The starting design is a 117-residue nanobody (VHH) directed at an arsenate reductase from Actinomycetes.

Target sequence, possibly a single domain of the enzyme: MDSLLTTDACTLPTTDRPLRLAEFDDLFETSVHQAEFAGDLVRLQLTGEVGLEARVRDLAERESACCSFFTFELTGDDEHLTLDISVLPQHRDLLDDLAARARRLSA

Starting nanobody: QLQLVESGGGLVQAGGSMRLSCAASGFPDIESMGWHRQAPGKQRELVAKIKANVKRYDDSVKGRFTISRDNTKNTVYLQMNSLKVEDTAVYYCAAEDASYDDDDPYWGQGTQVTVSS

This is the structural model for those sequences.
């Protein structure tokens, strides 16, 4: 079972979690063109349509409101956006699962 | 009365470090806090913003500045390292509150940061 669907560290109802993951999957599939994976940090380089920065920021903000284990850092703009995702060591399995999705879908 | 009070500014040599603080009072439900800066003759520009666990940085400060927030004190901090002369500006604290429907954040009075070579 994917830890992102089952973790007790998140307040998002279990039935809503697949929908949230689908939003991340869509982002990984459509906009991520480079990903670096290092232990407790995932760095994504994104590019896409006008409004990408706002879309990514909104997704990250909604995720962090219910699931406080990720820290998101955004830099850049719609044309060249960097998203850094990190966790404390006790939540590394959650980041590993998200990174595995990003790796599969951005390739 | 809604109030944002900045502190920590001053004079520092290039390569140095400085920490700014901004305490918010009177806000019912702060959504986000952040820092903007305005250099002479320029428009006010975003430096860093934090909402929940999402941080946003201007490219010019990435890797040098760190924003953080203490929600128990409604206080935001900006740790500024590896300061450059071009970082010289008035730094303004900004806050957005969920209780108010507006397009602009609420602003502090500003604190001067001067980086000398």
């Amino acid at each position: 079972m994917d830890s992102l669907l089952t973790t007790d560290a998140c307040t998002l109802p279990t039935t809503d979690r697949p929908l949230r993951l689908a939003e991340f999957d869509d982002l990984f599939e459509t906009s991520v063109h480079q990903a670096e994976f290092a232990g407790d940090l995932v760095r994504l380089q994104l590019t896409g349509e006008v409004g990408l920065e706002a879309r990514v920021r909104d997704l990250a903000e909604r995720e962090s409101a219910c699931c406080s284990f990720f820290t998101f850092e955004l830099t850049g703009d719609d044309e060249h956006l960097t998203l850094d995702i990190s966790v404390l060591p006790q939540h590394r399995d959650l980041l590993d699962d998200l990174a595995a999705r990003a790796r599969r879908l951005s390739a | 009365q809604l109030q944002l009070v900045e502190s920590g500014g001053g004079l520092v040599q290039a390569g140095g470090s400085m920490r700014l603080s901004c305490a918010a009072s009177g806000f019912p439900d702060i959504e986000s806090m952040g820092w903007h800066r305005q250099a002479p003759g320029k428009q006010r520009e975003l430096v860093a913003k934090i909402k929940a666990n999402v941080k946003r940085y201007d490219d010019s400060v990435k890797g040098r500045f760190t924003i953080s927030r203490d929600n128990t004190k409604n206080t935001v901090y900006l740790q500024m390292n590896s300061l450059k002369v071009e970082d010289t500006a008035v730094y303004y604290c900004a806050a957005e509150d969920a209780s108010y429907d507006d397009d602009d954040p609420y602003w502090g009075q500003g604190t001067q940061v001067t980086v000398s070579s």

Every structure and effect on binding described here comes from computational prediction, and none is measured. Residues are numbered sequentially along each chain, not by an antibody scheme.

The nanobody lays its CDR2 along a target strand, pairing the backbone of its Asn53, Lys55 and Tyr57 with that of target Phe72 and Leu74. Binder Val54 sits between this strand and a helix, against target Ala60, Glu61 and Phe72. Binder Lys51 and Arg56 form salt bridges to target Glu61 and Glu53, respectively. From the nanobody framework, Asp59 reaches target Gly76 and Lys62 rests on target Thr75.

Each variant is made from the best design so far, called the parent sequence. Replacements are always in the binder.

## Variant 1: positions 55, 56 and 58

This variant has arginine in place of Lys55, tyrosine in place of Arg56 and isoleucine in place of Asp58. Lys55 lies against target Glu73, Arg56 bonds to target Glu53 and the Gly76 backbone, and Asp58 only grazes target Thr75.

The binder with these replacements is predicted to outbind the starting design, and it becomes the parent sequence. Tyr56 gives up the salt bridge but lies against target Glu53 and Leu74, while Arg55 keeps the strand pairing and Ile58 stays peripheral. Binder Tyr57 gains a backbone bond to target Gly76 as binder Asp59 loses its own bond there. Covering the hydrophobic Leu74 may help, though no single replacement can be credited.

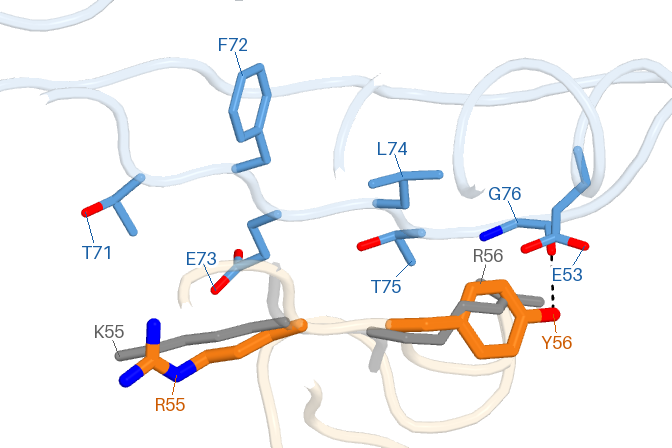
Tyrosine in place of Arg56 and arginine in place of Lys55 near target Glu53, Glu73 and Leu74, with old side chains gray, new ones orange and target residues blue. Dashes in these pictures mark polar contacts in a single prediction; the discussion ignores those that don't recur across predictions.

## Variant 2: positions 54, 55 and 56

Serine goes in place of Val54, and lysine in place of both Arg55 and Tyr56. In the parent sequence, Val54 nestles against target Ala60, Glu61 and Phe72, Arg55 pairs with the strand, and Tyr56 covers target Glu53 and Leu74.

With these replacements, the predicted hold on the target loosens greatly, and the parent sequence stays. No reliable pose emerges. Serine may be too small and polar for the valine's niche, but its effect cannot be separated from the others.

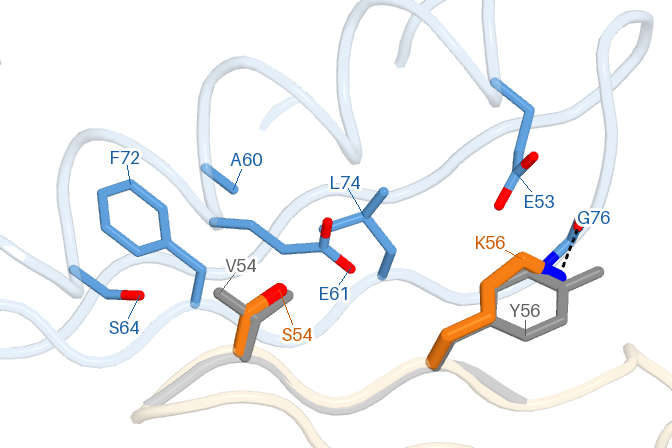
Serine in place of Val54 and lysine in place of Tyr56, with target Glu53, Ala60, Glu61, Phe72 and Leu74.

## Variant 3: position 54

The only change is lysine in place of Val54, the residue lodged between the target's helix and strand.

Carrying this lysine, the binder is expected to bind much less readily, so valine stays. The complex cannot be modelled with confidence. A long, charged side chain probably fits poorly against target Ala60 and Phe72, even with the acidic Glu61 beside them.

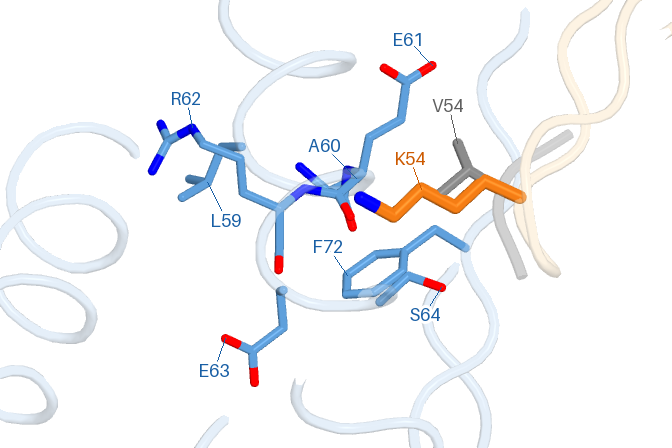
Lysine in place of Val54, laid onto the parent's pose beside target Ala60, Glu61, Ser64 and Phe72.

## Variant 4: positions 51, 56 and 57

Arginine goes in place of both Lys51 and Tyr56, and aspartate in place of Tyr57. Lys51 forms the salt bridge to target Glu61, while the tyrosines lie against target Glu53, Leu74 and Glu73.

The binder with these replacements is predicted to underperform the parent sequence by a wide margin and is dropped. Its placement is uncertain. Aspartate would bring a negative charge close to target Glu73, which is one possible cause.

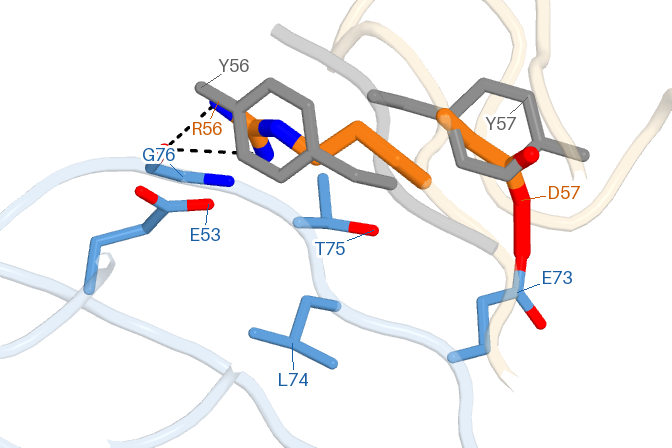
Aspartate in place of Tyr57 and arginine in place of Tyr56, with target Glu53, Glu73 and Leu74.

## Variant 5: positions 55, 56 and 57

This variant puts lysine in place of Arg55, glycine in place of Tyr56 and arginine in place of Tyr57. The old residues follow the target from Phe72 to Gly76.

With this set, the computed hold loosens sharply, and the parent sequence is kept. There is no dependable structure to inspect. Both aromatic rings are gone, and a flexible glycine may also destabilize the paired strand.

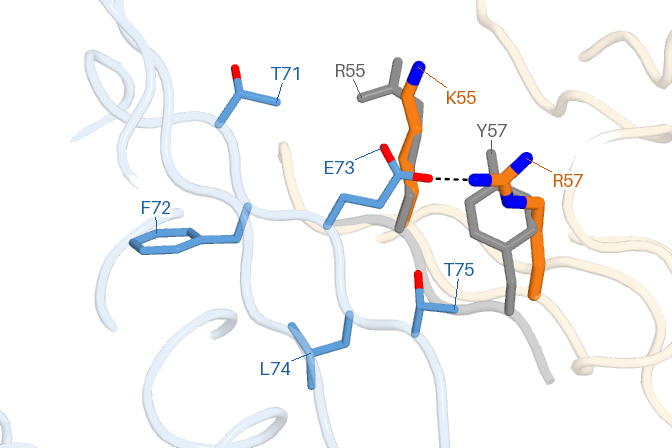
Arginine in place of Tyr57 and lysine in place of Arg55, along target Thr71 to Thr75.

## Variant 6: position 54

Glutamine goes in place of Val54, which touches target Ala60, Glu61 and Phe72.

The binder is now predicted to bind far less readily, and valine is retained. No trustworthy pose is found. Like lysine, glutamine is longer and more polar than valine, which suggests that this site prefers something compact and nonpolar.

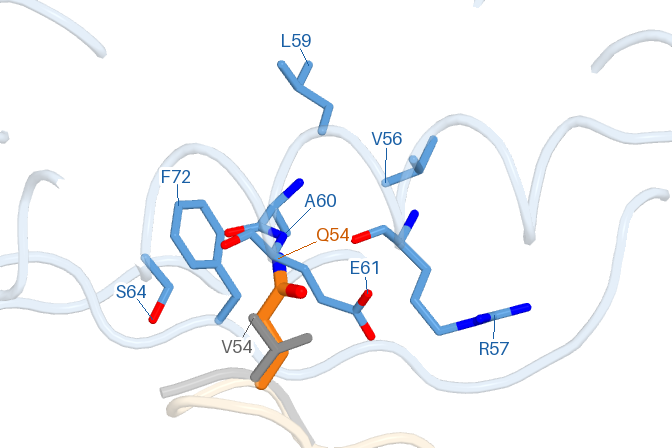
Glutamine in place of Val54, overlaid on the parent's pose near target Arg57, Ala60, Glu61 and Phe72.

## Variant 7: position 57

Threonine goes in place of Tyr57, which rests on target Glu73 and bonds through its backbone to target Leu74 and Gly76.

The binder with threonine underperforms the parent sequence in the prediction and is set aside. Thr57 keeps the backbone bonds and adds a hydrogen bond to target Thr75, while binder Arg55 gains a salt bridge to target Glu73. Position 57 no longer covers that glutamate, however, and the new polar contacts apparently do not compensate.

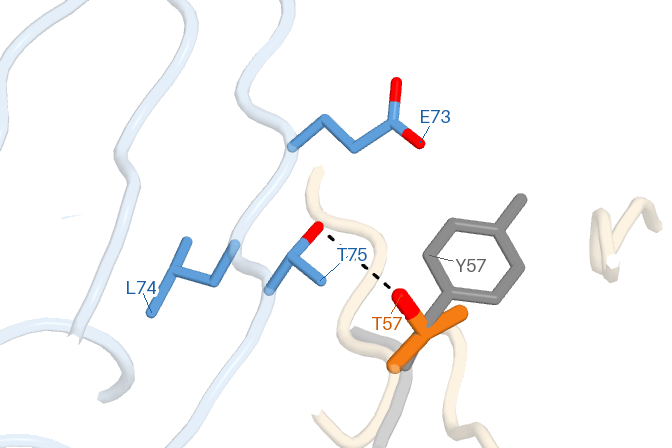
Threonine in place of Tyr57, with target Glu73, Leu74 and Thr75.

## Variant 8: position 58

Valine goes in place of Ile58, which only brushes target Thr75.

With valine, the modelled hold is essentially unchanged, and isoleucine stays. Val58 makes equally little contact, which probably explains why the missing carbon hardly matters.

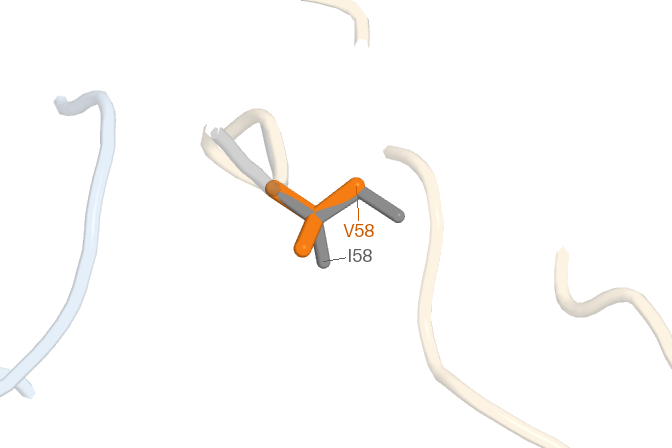
Valine in place of Ile58, with no target residue near enough to be drawn.

## Variant 9: position 53

Aspartate goes in place of Asn53. The asparagine's side chain hydrogen-bonds to the backbone of target Ser68 and Phe70, and its main chain to target Ser64 and Phe72.

Given aspartate, the binder is expected to bind about as before, and the replacement is not kept. Asp53 loses those bonds and makes only glancing contact. Meanwhile, binder Ala52 engages target Glu61 and Ser64, and binder Arg55 forms a salt bridge with target Glu73. These gains may offset the loss.

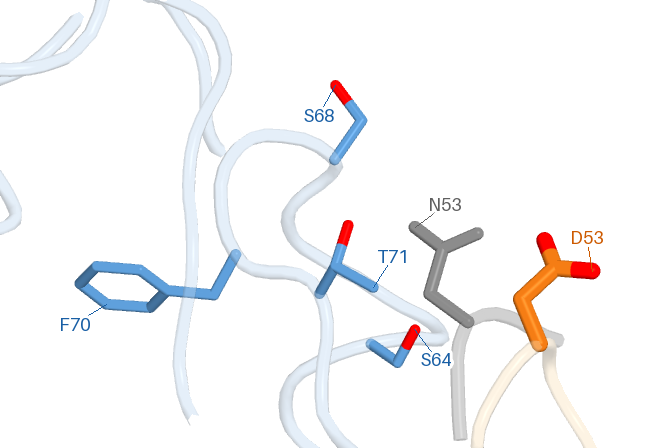
Aspartate in place of Asn53, with target Ser64, Ser68, Phe70 and Thr71.

## Variant 10: position 54

Isoleucine in place of Val54 adds one carbon to the side chain facing target Ala60, Glu61 and Phe72.

The binder with isoleucine is predicted to fall far short of the parent sequence and is discarded. Ile54 keeps the valine's contacts and also reaches target Ser64, which loses its hydrogen bond to binder Asn53. Binder Tyr56 shifts from target Glu53 to target Arg57. The niche seems so tight that even a slightly larger hydrophobic residue disturbs its neighbours.

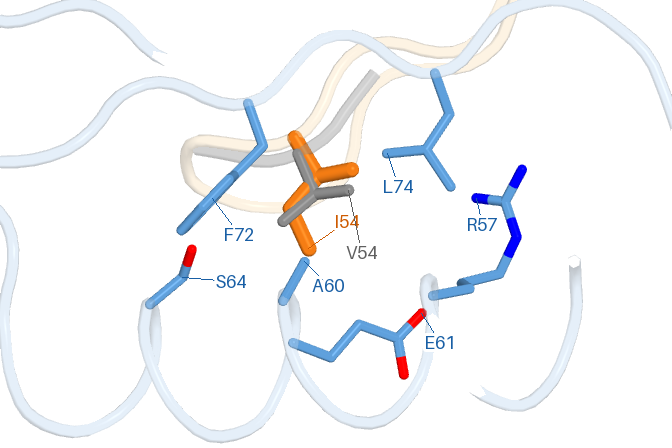
Isoleucine in place of Val54, with target Arg57, Ala60, Glu61, Ser64 and Phe72.

## Variant 11: position 57

Isoleucine goes in place of Tyr57, the residue lying over target Glu73 and paired with target Leu74 and Gly76.

With isoleucine here, the predicted hold tightens, and this variant becomes the parent sequence. Ile57 keeps the contacts with target Glu73 and Leu74, and its backbone bonds to Thr75 instead of Gly76. Binder Asp59 settles against target Thr75, and binder Tyr56 leaves target Glu53 and Gly76 for target Arg57. Isoleucine branches at its beta carbon, a shape that suits strands. Threonine shares that shape, so the benefit probably also requires nonpolar bulk.

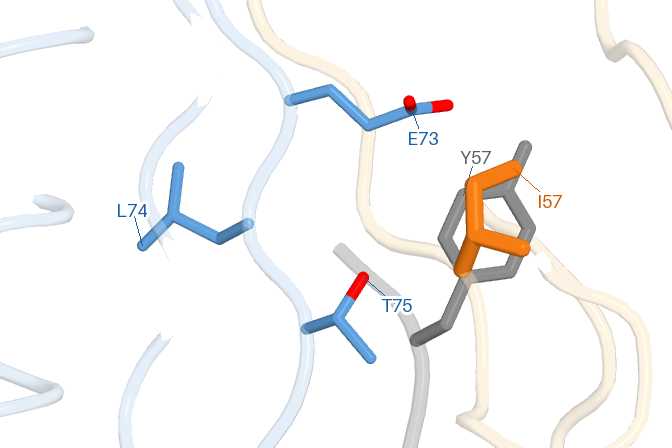
Isoleucine in place of Tyr57, with target Glu73, Leu74 and Thr75.

## Variant 12: position 57

Leucine in place of Ile57 moves the branch point of the residue that meets target Glu73, Leu74 and Thr75.

The binder is now computed to bind much less readily, so isoleucine remains. Leu57 still touches target Glu73 and pairs with Leu74, but the bond to Thr75 disappears, as does a salt bridge from binder Lys62 to target Glu73. These modest changes only partly explain so large a drop. Since the two residues are isomers, shape is the likely cause.

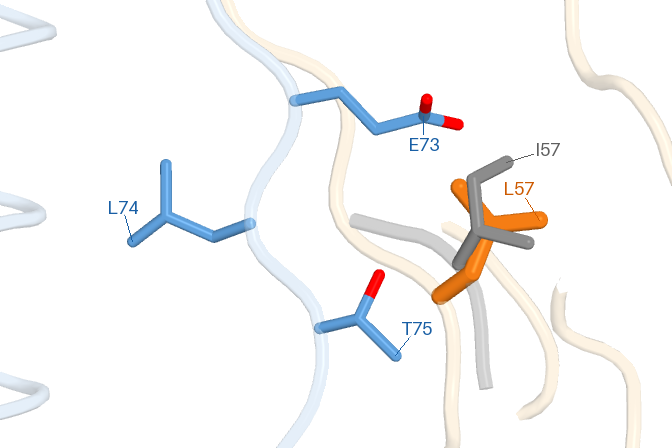
Leucine in place of Ile57, with target Glu73, Leu74 and Thr75.

## Variant 13: positions 53, 55 and 56

Isoleucine goes in place of Asn53, and leucine in place of both Arg55 and Tyr56. Asn53 bonds to target Ser64, Ser68 and Phe72, Arg55 lies along the strand at target Glu73, and Tyr56 touches target Arg57 and Leu74.

The binder with these replacements is predicted to underperform the parent sequence severely and is not carried forward. Its position on the target is unresolved. Hydrophobic side chains may suit these largely polar surroundings poorly, though the responsible replacement is unknown.

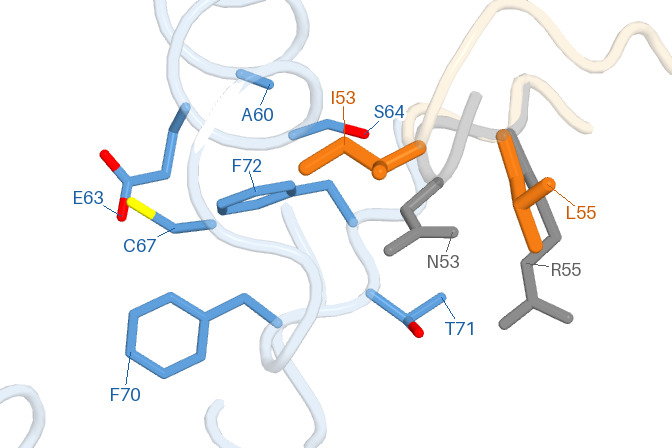
Isoleucine in place of Asn53 and leucine in place of Arg55, laid onto the parent's pose near target Ser64, Phe70, Thr71 and Phe72.

## Variant 14: position 52

Leucine goes in place of Ala52, which scarcely reaches target Ser64.

With leucine, the modelled hold tightens, and the variant becomes the parent sequence. Leu52 lies against Ser64 and Ala65 on the target helix. The longer side chain probably covers surface that alanine leaves open, without costing existing contacts.

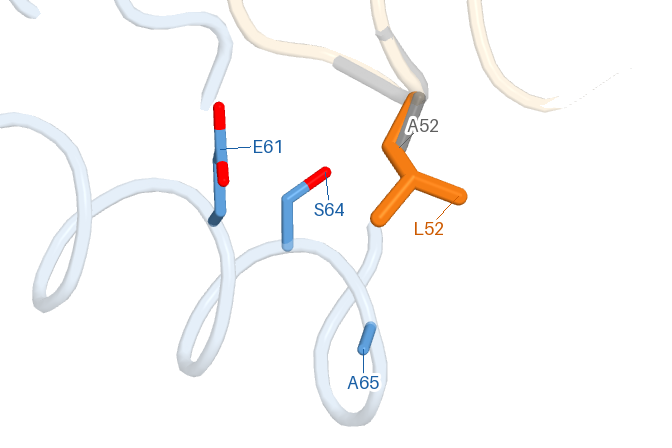
Leucine in place of Ala52, with target Glu61, Ser64 and Ala65.

## Variant 15: positions 53, 54 and 57

This variant has tyrosine in place of Asn53, histidine in place of Val54 and asparagine in place of Ile57. The old residues respectively bond to the target loop at Ser68, fill the niche by target Phe72 and cover target Glu73.

So altered, the binder is expected to bind far less readily, and the parent sequence stands. No pose is credible enough to interpret. Crowding by histidine would fit the earlier results at position 54, but the other replacements may contribute.

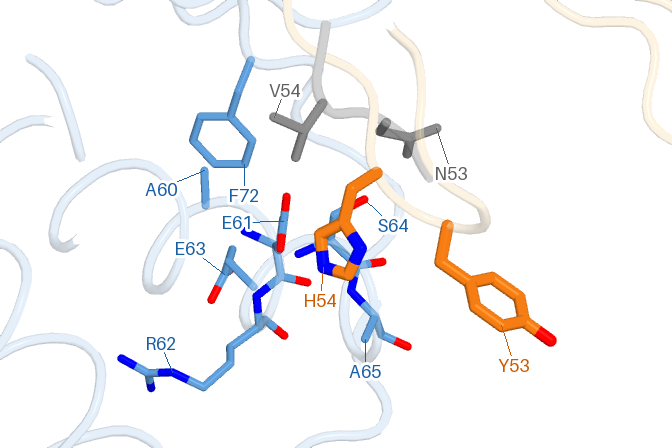
Histidine in place of Val54 and tyrosine in place of Asn53, overlaid on the parent's pose near target Ala60, Glu61, Ser64 and Phe72.

## Variant 16: positions 55, 56 and 57

Lysine in place of Arg55, arginine in place of Tyr56 and tyrosine in place of Ile57 restore the starting residues here. In the parent sequence, Arg55 and Ile57 both touch target Glu73, while Tyr56 contacts target Arg57 and Leu74 and hydrogen-bonds to target Glu61.

The binder with these reversions is predicted to underperform the parent sequence, which is retained. Arg56 regains its salt bridge to target Glu53 and the strand pairing survives, but the hydrogen bonds from this stretch to target Glu61 and Thr75 are gone. Losing Ile57 is a plausible cause given variant 11, although it is not isolated here.

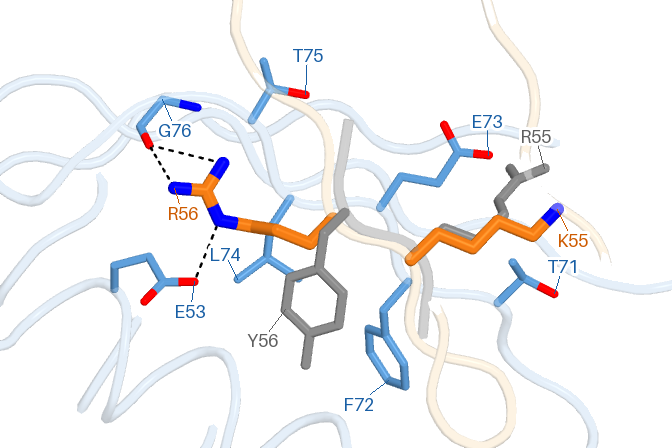
Arginine in place of Tyr56 and lysine in place of Arg55, with target Glu53, Glu73, Leu74 and Gly76.

## Variant 17: positions 53, 55 and 56

Aspartate goes in place of Asn53, leucine in place of Arg55 and proline in place of Tyr56. Asn53 and Arg55 pair with the target strand, and Tyr56 meets target Arg57, Glu61 and Leu74.

With these replacements, the predicted hold loosens drastically, and none is kept. The binder cannot be placed reliably. Aspartate alone is tolerated in an earlier parent sequence, so suspicion falls on leucine and especially proline, which tends to distort strands.

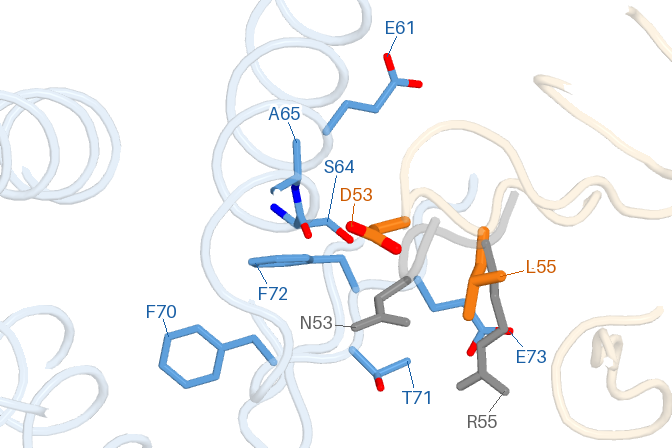
Leucine in place of Arg55 and aspartate in place of Asn53, laid onto the parent's pose near target Ser64, Phe70, Phe72 and Glu73.

## Variant 18: position 56

Lysine goes in place of Tyr56, which lies against target Arg57 and Leu74 and bonds to target Glu61.

Bearing lysine, the binder is computed to bind much as before, and tyrosine stays. Lys56 still touches target Leu74, forms a salt bridge with target Glu53 and bonds to the target's Gly76 backbone. Binder Ile57 loses its bond to target Thr75. One set of polar partners appears to substitute for another.

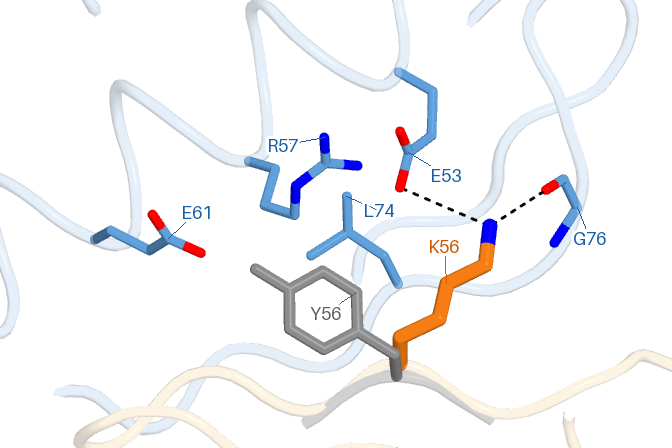
Lysine in place of Tyr56, with target Glu53, Arg57, Glu61, Leu74 and Gly76.

## Variant 19: position 51

Arginine goes in place of Lys51, which lies against target Glu61 and forms a salt bridge with it.

The binder with arginine roughly matches the parent sequence in predicted binding, and lysine is kept. Arg51 preserves the salt bridge without the close packing, and binder Tyr56 gains contacts with target Thr75 and Gly76. The positive charge may matter more than which residue supplies it.

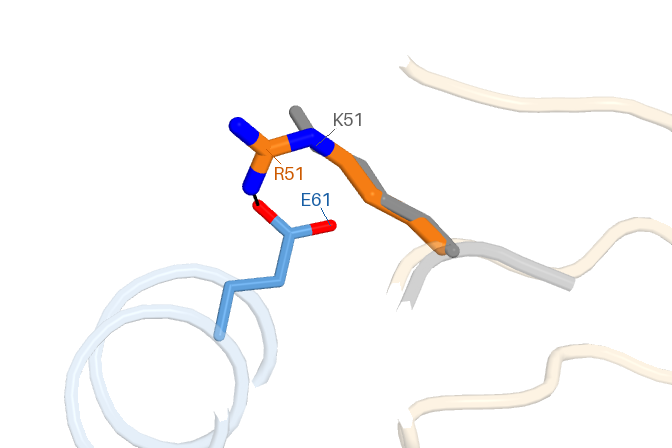
Arginine in place of Lys51, with target Glu61.

## The best design and what the target favors

The best design is variant 14, which has a confidently modelled interface and is predicted to bind far better than the starting nanobody. It differs from the start by Leu52, Arg55, Tyr56, Ile57 and Ile58.

Final sequence: QLQLVESGGGLVQAGGSMRLSCAASGFPDIESMGWHRQAPGKQRELVAKIKLNVRYIIDSVKGRFTISRDNTKNTVYLQMNSLKVEDTAVYYCAAEDASYDDDDPYWGQGTQVTVSS

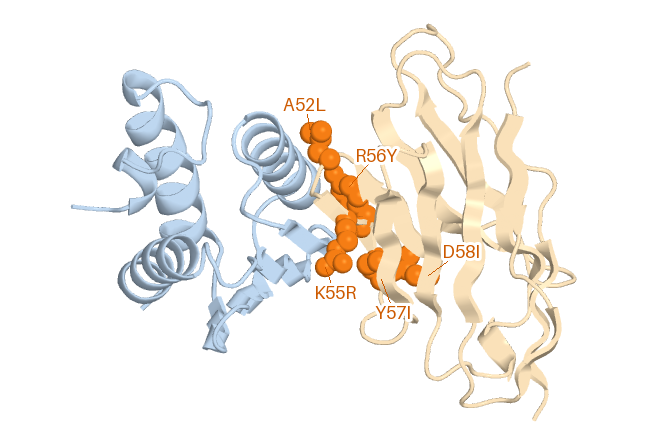
The whole final complex, with the target pale blue, the binder pale orange and the side chains that differ from the start shown as orange spheres.

The predictions favor a CDR2 that pairs its backbone with target Phe72 and Leu74 while its side chains fit against the neighbouring helix. Binder positions 54 and 57 are the most selective. Valine is preferred at 54, where even isoleucine appears too large. At 57, isoleucine does better than tyrosine, threonine or leucine, pointing to a need for both beta branching and nonpolar bulk. Leucine at 52 extends the interface onto target Ser64 and Ala65.

Other binder positions allow some choice: lysine or arginine at 51 facing target Glu61, asparagine or aspartate at 53, tyrosine or lysine at 56 over target Leu74, and isoleucine or valine at the peripheral 58. Position 55 supplies backbone pairing, but its side chain is never varied alone. Binder Lys62 forms salt bridges with target Glu73 and Asp84, though their importance is untested.

The predictions argue against larger or polar residues at 54 and against leucine at 57. Less certainly, since the evidence comes from combined replacements, they also disfavor glycine or proline at 56, a charged residue at 57, and making 53, 55 and 56 hydrophobic all at once.